The starting design is a nanobody modeled against a MarR family winged helix-turn-helix transcriptional regulator from Marinobacter. All structures and effects on binding described here are computed, and none has been tested experimentally.

Target: MSLSQNASGLIKLANFQAKLLKKQDQWLAGHGISFKEFTIMLHLRQSPTRNMRRVDLAEAVGLSASGITRLLNPMQKIGLVDKEESARDARVSLVRLTEAGEALLADAEHSFNERTEAFMGLLTEGQRAALNELSATRI

Starting nanobody: EVQLVESGGGLVQPGGSLRLSCVGSGRRFRYFPIGWYRQAPGQEPEFLARIKSNGKTKYADSVKGRFTISRDLAKSTVYLQMDYLKPEDTAVYYCNADKGYNGGDAWGQGTQVTVSS

The two are predicted to dock like this:
Amino acid sequence: MSLSQNASGLIKLANFQAKLLKKQDQWLAGHGISFKEFTIMLHLRQSPTRNMRRVDLAEAVGLSASGITRLLNPMQKIGLVDKEESARDARVSLVRLTEAGEALLADAEHSFNERTEAFMGLLTEGQRAALNELSATRI
Amino acid sequence: EVQLVESGGGLVQPGGSLRLSCVGSGRRFRYFPIGWYRQAPGQEPEFLARIKSNGKTKYADSVKGRFTISRDLAKSTVYLQMDYLKPEDTAVYYCNADKGYNGGDAWGQGTQVTVSS
């Protein structure tokens, strides 16, 4: 029994994504954060209130409750995020960027944009369009 | 992890100048707001100046016009240039990195400045 062409294709896509994630981590390493930490910070800055419930943040970045805690604790210790309790409901854990977190994110975003443009420049126009169409597909 | 070491203190005559240095360790030092404070014996610490990662500065009224805070990112160093020093400026000078509410502040060990004739 051999894999179908479609099954093989999905495996290749998964490998491509794994390699891309590794590059994204490398692009951000000079700033002292991983790609996942970078996405956490992006969500916090884009929130209308400049904070997010921990559970909402975990869902936004695709992590479990324990997974988000394992990332947030070191980020808080090094001064990139703060945790706070809601004044109205002590069971609600809120997270926001510190001033240092905002500053690091700005540098990291600039670097990430530059590296992304360089990487995407290696693709054909058709490949970029296909990637954009695929990323917009709901499954 | 941010660690801070101050230097440049010493004995100076009234009207003289000194430049203090705050050398920070760690790749994230450049992102922290850095401040200078001083404390004379038996007194509460006094805020002097602060510089943000974007270069924006703030000064206490007591030192505005005489002290200048600056930052050299390449050397991971924040400076406090102190001009027209007075005997009242005698204190231990500390630099500080603001790590947010839950992260706490990082402080150096201090450098003594003595202004005396």

Numbering runs sequentially along each chain, and residues belong to the nanobody unless marked as the target's. CDR1 lies across the target helices carrying H31, I78 and A100 to D107. From CDR2, R50 and K52 form salt bridges with target E99, while CDR3 hydrogen-bonds to the target strand at D82 and K83. Each mutant is built on, and compared with, the best so far: the working design.

What happens with R28L and K99H? R28 in CDR1 hydrogen-bonds to the target's G32 backbone and rests on its I78, L80 and L104. K99 in CDR3 bonds to the target's K77 backbone.

Prediction: The pair is expected to reduce affinity. No reliable pose emerges, and the cost cannot be assigned to either swap.

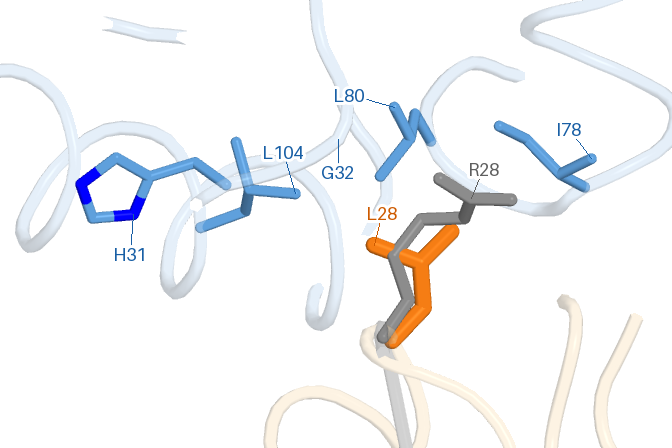
R28L beside target G32, I78, L80 and L104, with the old side chain gray, the new one orange and target residues blue. Throughout, dashed lines are the polar contacts of just the one model drawn; the text counts only contacts that most of the models share.

How do Y31A and R50K fare? Y31 in CDR1 lies against target A100, A103, L104 and D107, hydrogen-bonding to the target's H31 and D107. R50 pairs with target E99.

Prediction: Computed binding goes down sharply, and the pose is uncertain. Lysine keeps the charge whereas alanine discards both ring and hydroxyl, making Y31A the likelier, though unproven, cause.

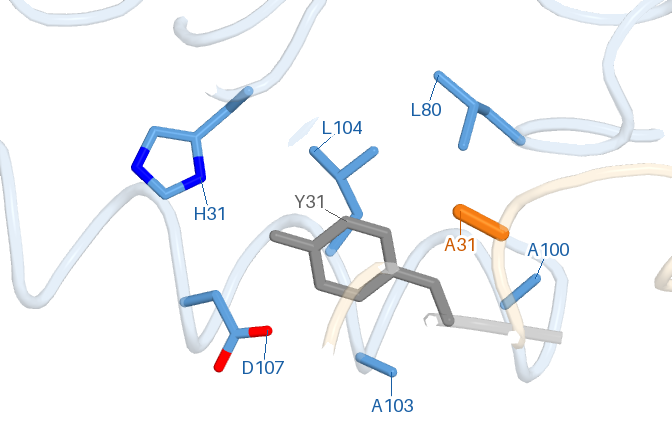
Y31A with target H31, A100, A103, L104 and D107.

What about N102T? In CDR3, N102 leans on target Q76 and hydrogen-bonds to target D82 and K83.

Prediction: The mutant scores about level with the working design and is not kept. Threonine preserves these contacts and adds a bond to target D82. Since the shared bonds involve backbone atoms, either small polar residue may serve.

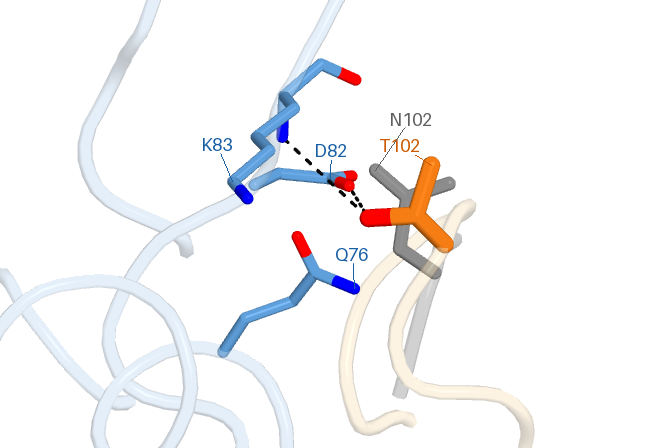
N102T with target Q76, D82 and K83.

Suppose we combine R30Y and Y101H? R30 in CDR1 forms a salt bridge with target D107, and Y101 in CDR3 bonds through its backbone to target D82.

Prediction: This is expected to hurt badly, with no dependable pose. Histidine could still offer the backbone bond but tyrosine cannot form a salt bridge, so R30Y is suspect, although neither swap is isolated.

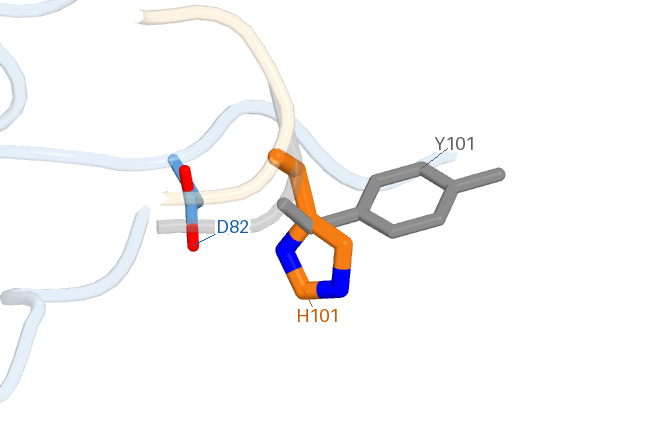
Y101H with target D82.

What do R28H and S53G do? R28 lies on the target's hydrophobic I78, L80 and L104, while S53 in CDR2 grazes target A103.

Prediction: Computed binding is essentially unchanged, and the working design stays. H28 still covers target I78 and L104 and bonds to the target's H31 backbone instead of its G32. G53 makes no consistent contact. A ring can apparently stand in for arginine here.

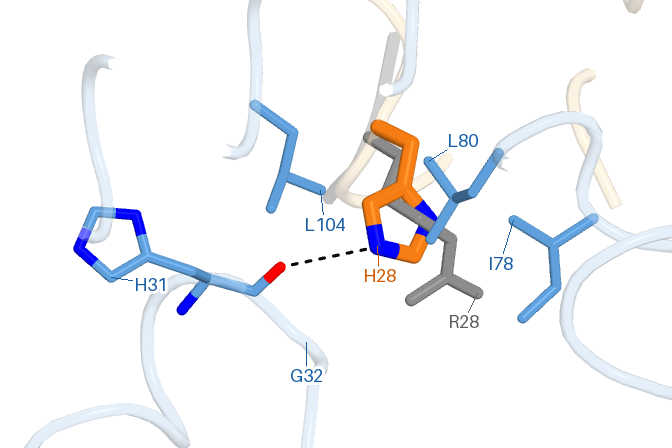
R28H with target H31, G32, I78, L80 and L104.

Does G103A make a difference? G103 in CDR3 only brushes target Q76 and D82.

Prediction: The swap is expected to enhance affinity and enters the working design. Alanine adds just a faint touch on target K77, so contacts explain little. It may steady the loop by restricting backbone freedom.

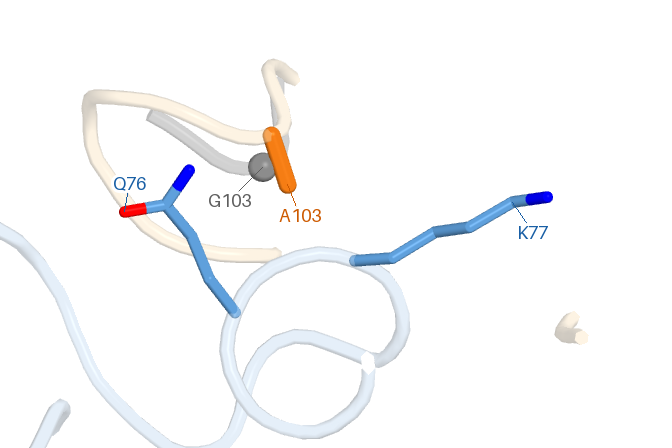
G103A with target Q76 and K77.

How about R28L with F32Y? R28 now rests on target I78 and L104, and F32, also in CDR1, on target A100.

Prediction: The mutant scores above the working design, and both swaps are carried forward. Y32 stays on target A100 and gains a hydrogen bond to the target's I78 backbone. L28 touches only target I78, and R50 loses its salt bridge. The new hydroxyl plausibly drives the gain, but it is not tested alone.

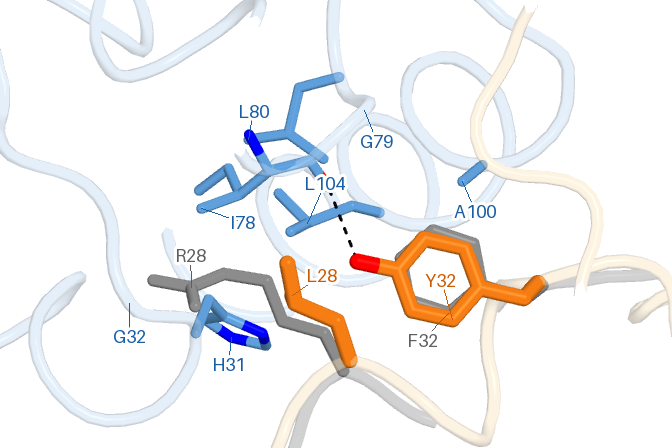
R28L and F32Y with target G32, I78, A100 and L104.

What follows from Y31I and A103H? Y31 covers the target helix from A100 to D107, while the nanobody's A103 skims target Q76, K77 and G79.

Prediction: The combination is computed to be strongly unfavorable, leaving no trustworthy pose. Isoleucine lacks tyrosine's flat face and hydroxyl, and histidine may crowd CDR3. Either could be responsible.

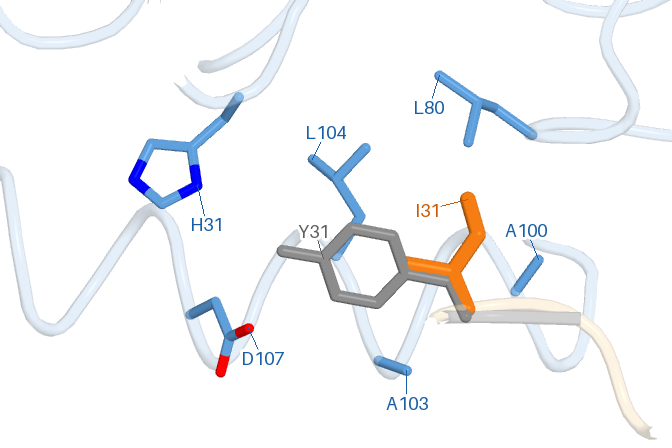
Y31I, laid onto the earlier design's pose, with target H31, A100, L104 and D107.

What is the effect of R27N? R27 in CDR1 lies against target G32, in the loop just past a helix.

Prediction: Computed binding falls steeply, and the pose becomes uncertain. That modest contact hardly explains so large a loss. Arginine's reach and charge may suit the backbone carbonyls at the end of the target helix.

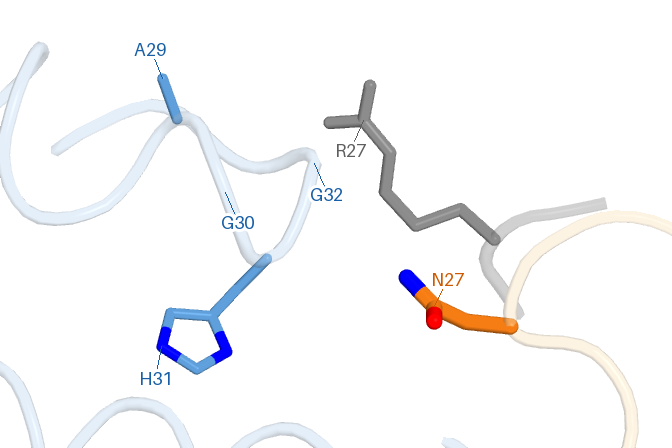
R27N, laid onto the earlier design's pose, with target A29, G30, H31 and G32.

Where do K99N and A103G take us? K99 lightly touches target K77, G79 and T98, and the nanobody's A103 sits near target Q76, K77 and G79.

Prediction: Together they are expected to hurt. N99 hydrogen-bonds to target T98 and the backbone of target G79 and A100, and R50 regains its salt bridge. However, G103 has no lasting contact, Y101 loses its bond to target D82, and N102 lets go of target Q76 and K83. Loosening this grip on the strand probably outweighs the new bonds.

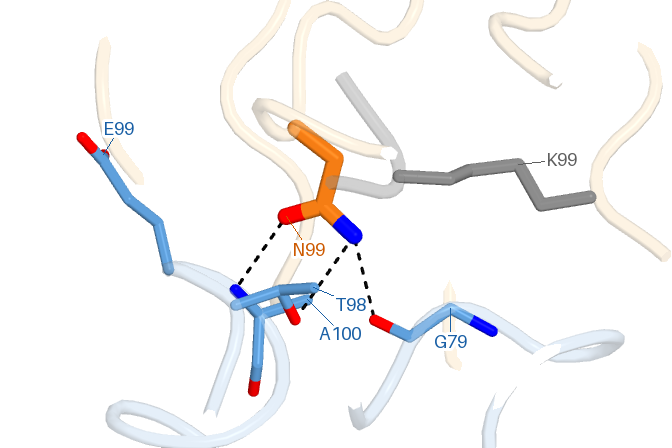
K99N, with the old binder laid onto the new pose, beside target G79, T98 and A100.

What if the swap is R27E? Again we replace the arginine resting on target G32.

Prediction: The mutant scores below the working design, with glutamate scarcely reaching target G32. A negative charge probably suits the helix end poorly, yet neutral asparagine fares worse still, so length may matter too.

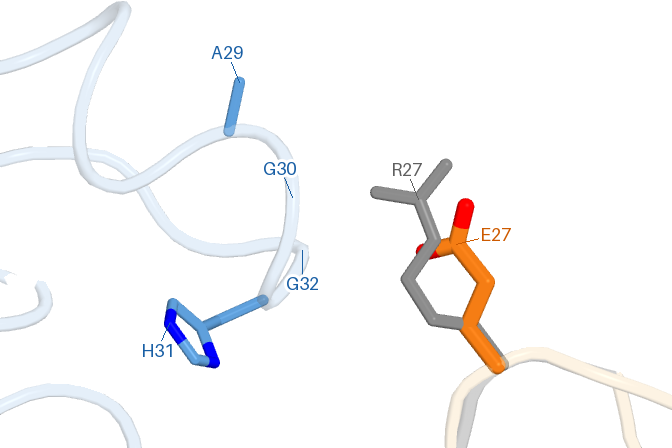
R27E with target A29, G30, H31 and G32.

How does L28F work out alongside Y31A? L28 contacts target I78, and Y31 spans target A100 to D107.

Prediction: Affinity is expected to drop greatly, and no pose is convincing. Losing Y31 again accompanies a large decline, though this mutant alone cannot separate the swaps.

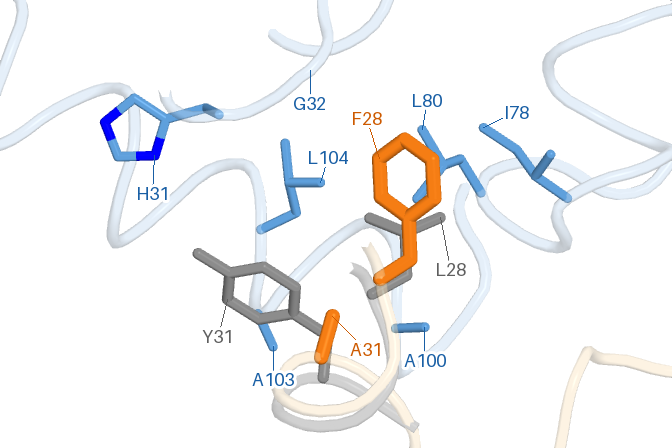
Y31A and L28F with target H31, I78, A100 and L104.

What comes of L28D and A103L? L28 sits on target I78, and the nanobody's A103 is at the edge of target Q76, K77 and G79.

Prediction: The mutant scores far below the working design and has no well-defined pose. A carboxylate against a hydrophobic patch is likely costly, and leucine may be too bulky at 103.

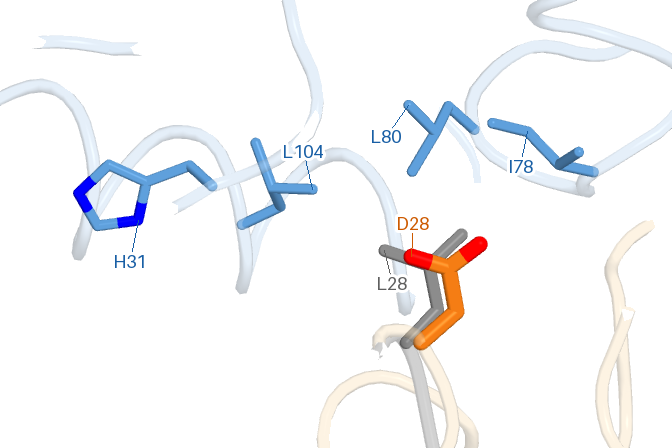
L28D, laid onto the earlier design's pose, with target I78, L80 and L104.

And A103V by itself? The alanine has only glancing contact with target Q76, K77 and G79.

Prediction: Valine is computed to be unfavorable, even though it presses more closely on target Q76 and K77. Its branched side chain may strain the loop, which would fit a preference for alanine over both glycine and larger residues.

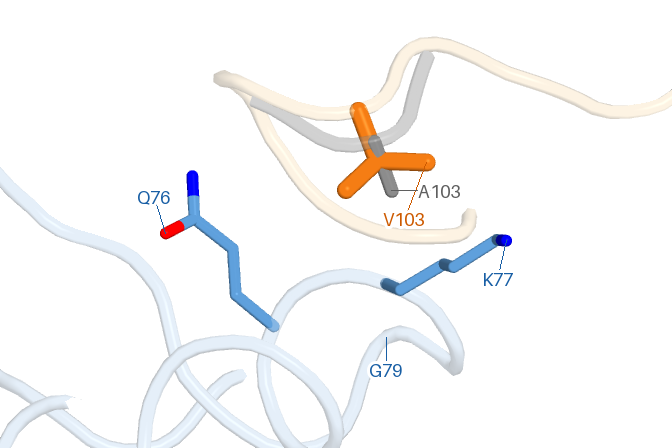
A103V with target Q76, K77 and G79.

What does L28F do alone? The leucine's only contact is target I78.

Prediction: Computed binding goes up, and F28 joins the working design. The ring spreads across target G32, I78 and L104, probably filling the patch more fully. This also points to Y31A as the cause of the loss when these two swaps were paired.

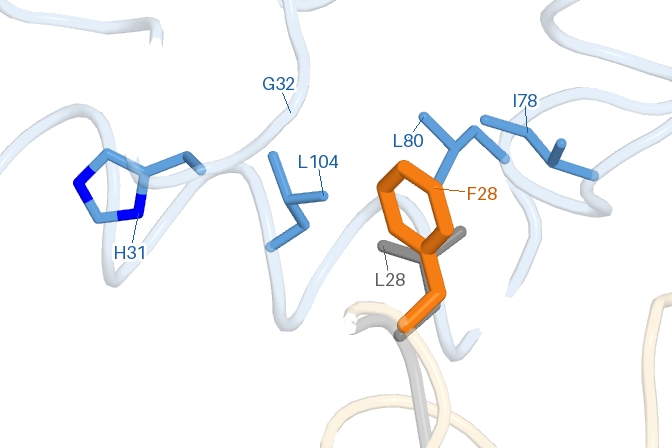
L28F with target G32, I78 and L104.

How do K99R and Y101K compare? K99 grazes target K77, I78, G79 and T98. Y101 lies against target D82 and bonds to it through the backbone.

Prediction: The pair is expected to help, and both are kept. R99 merely brushes target G79 and T98, K101 retains the backbone bond without the packing, and K52 stops packing against target E99. These contacts do not explain the gain, though extra positive charge near target D82 might contribute.

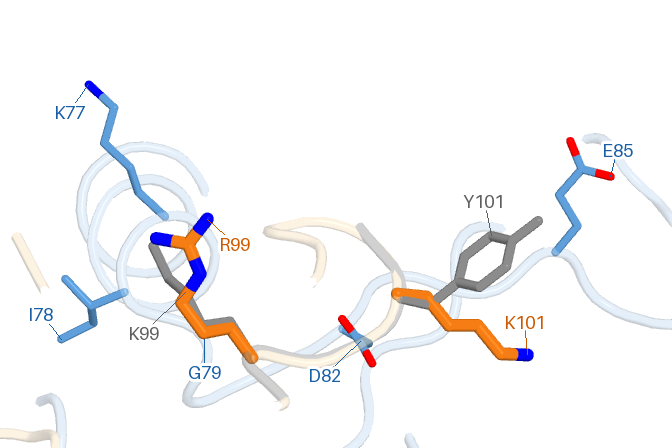
K99R and Y101K with target G79, D82 and E85.

What happens with F28N? The phenylalanine covers target G32, I78 and L104.

Prediction: The swap is expected to reduce affinity and is dropped. Asparagine hardly reaches target I78 and L104, and R50's salt bridge to target E99 is lost. A short polar side chain seems a poor match for this greasy surface.

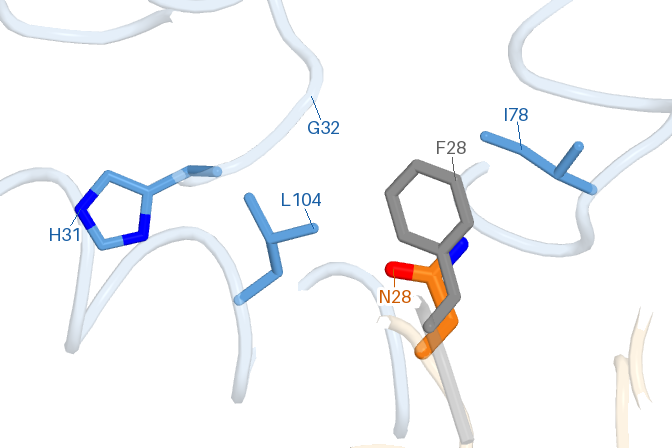
F28N with target G32, I78 and L104.

The best design overall carries R28F, F32Y, K99R, Y101K and G103A. It scores far above the start, and its interface is modeled with confidence.

Final nanobody: EVQLVESGGGLVQPGGSLRLSCVGSGRFFRYYPIGWYRQAPGQEPEFLARIKSNGKTKYADSVKGRFTISRDLAKSTVYLQMDYLKPEDTAVYYCNADRGKNAGDAWGQGTQVTVSS

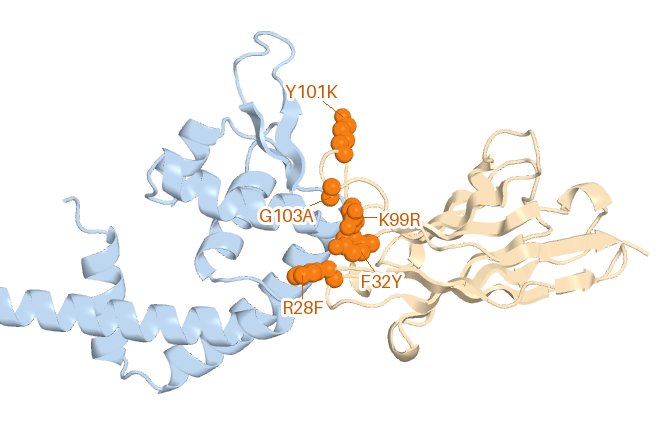
The whole final complex, with the target pale blue, the binder pale orange and side chains that differ from the start as orange spheres.

The predictions favor a binder anchored through CDR1. Position 27 prefers arginine, which in the final model hydrogen-bonds to the backbone of target A29 and G30. Position 28 does best with phenylalanine over target I78 and L104. Y31 lays its ring along the target helix and bonds to target D107, while Y32 covers target A100 and reaches the target's I78 backbone.

Around this core, the favored design meets target E99 with P33 and the positive R50 and K52. It holds the target's D82 and K83 strand through backbone bonds at 101 and 102, with asparagine or threonine at 102 and alanine at 103. R99 and K101 are supported only as a pair.

The models argue against asparagine or glutamate at 27, short polar or acidic residues at 28, removing the ring at 31, anything bulkier than alanine at 103, and adding hydrogen bonds at the expense of CDR3's hold on the strand.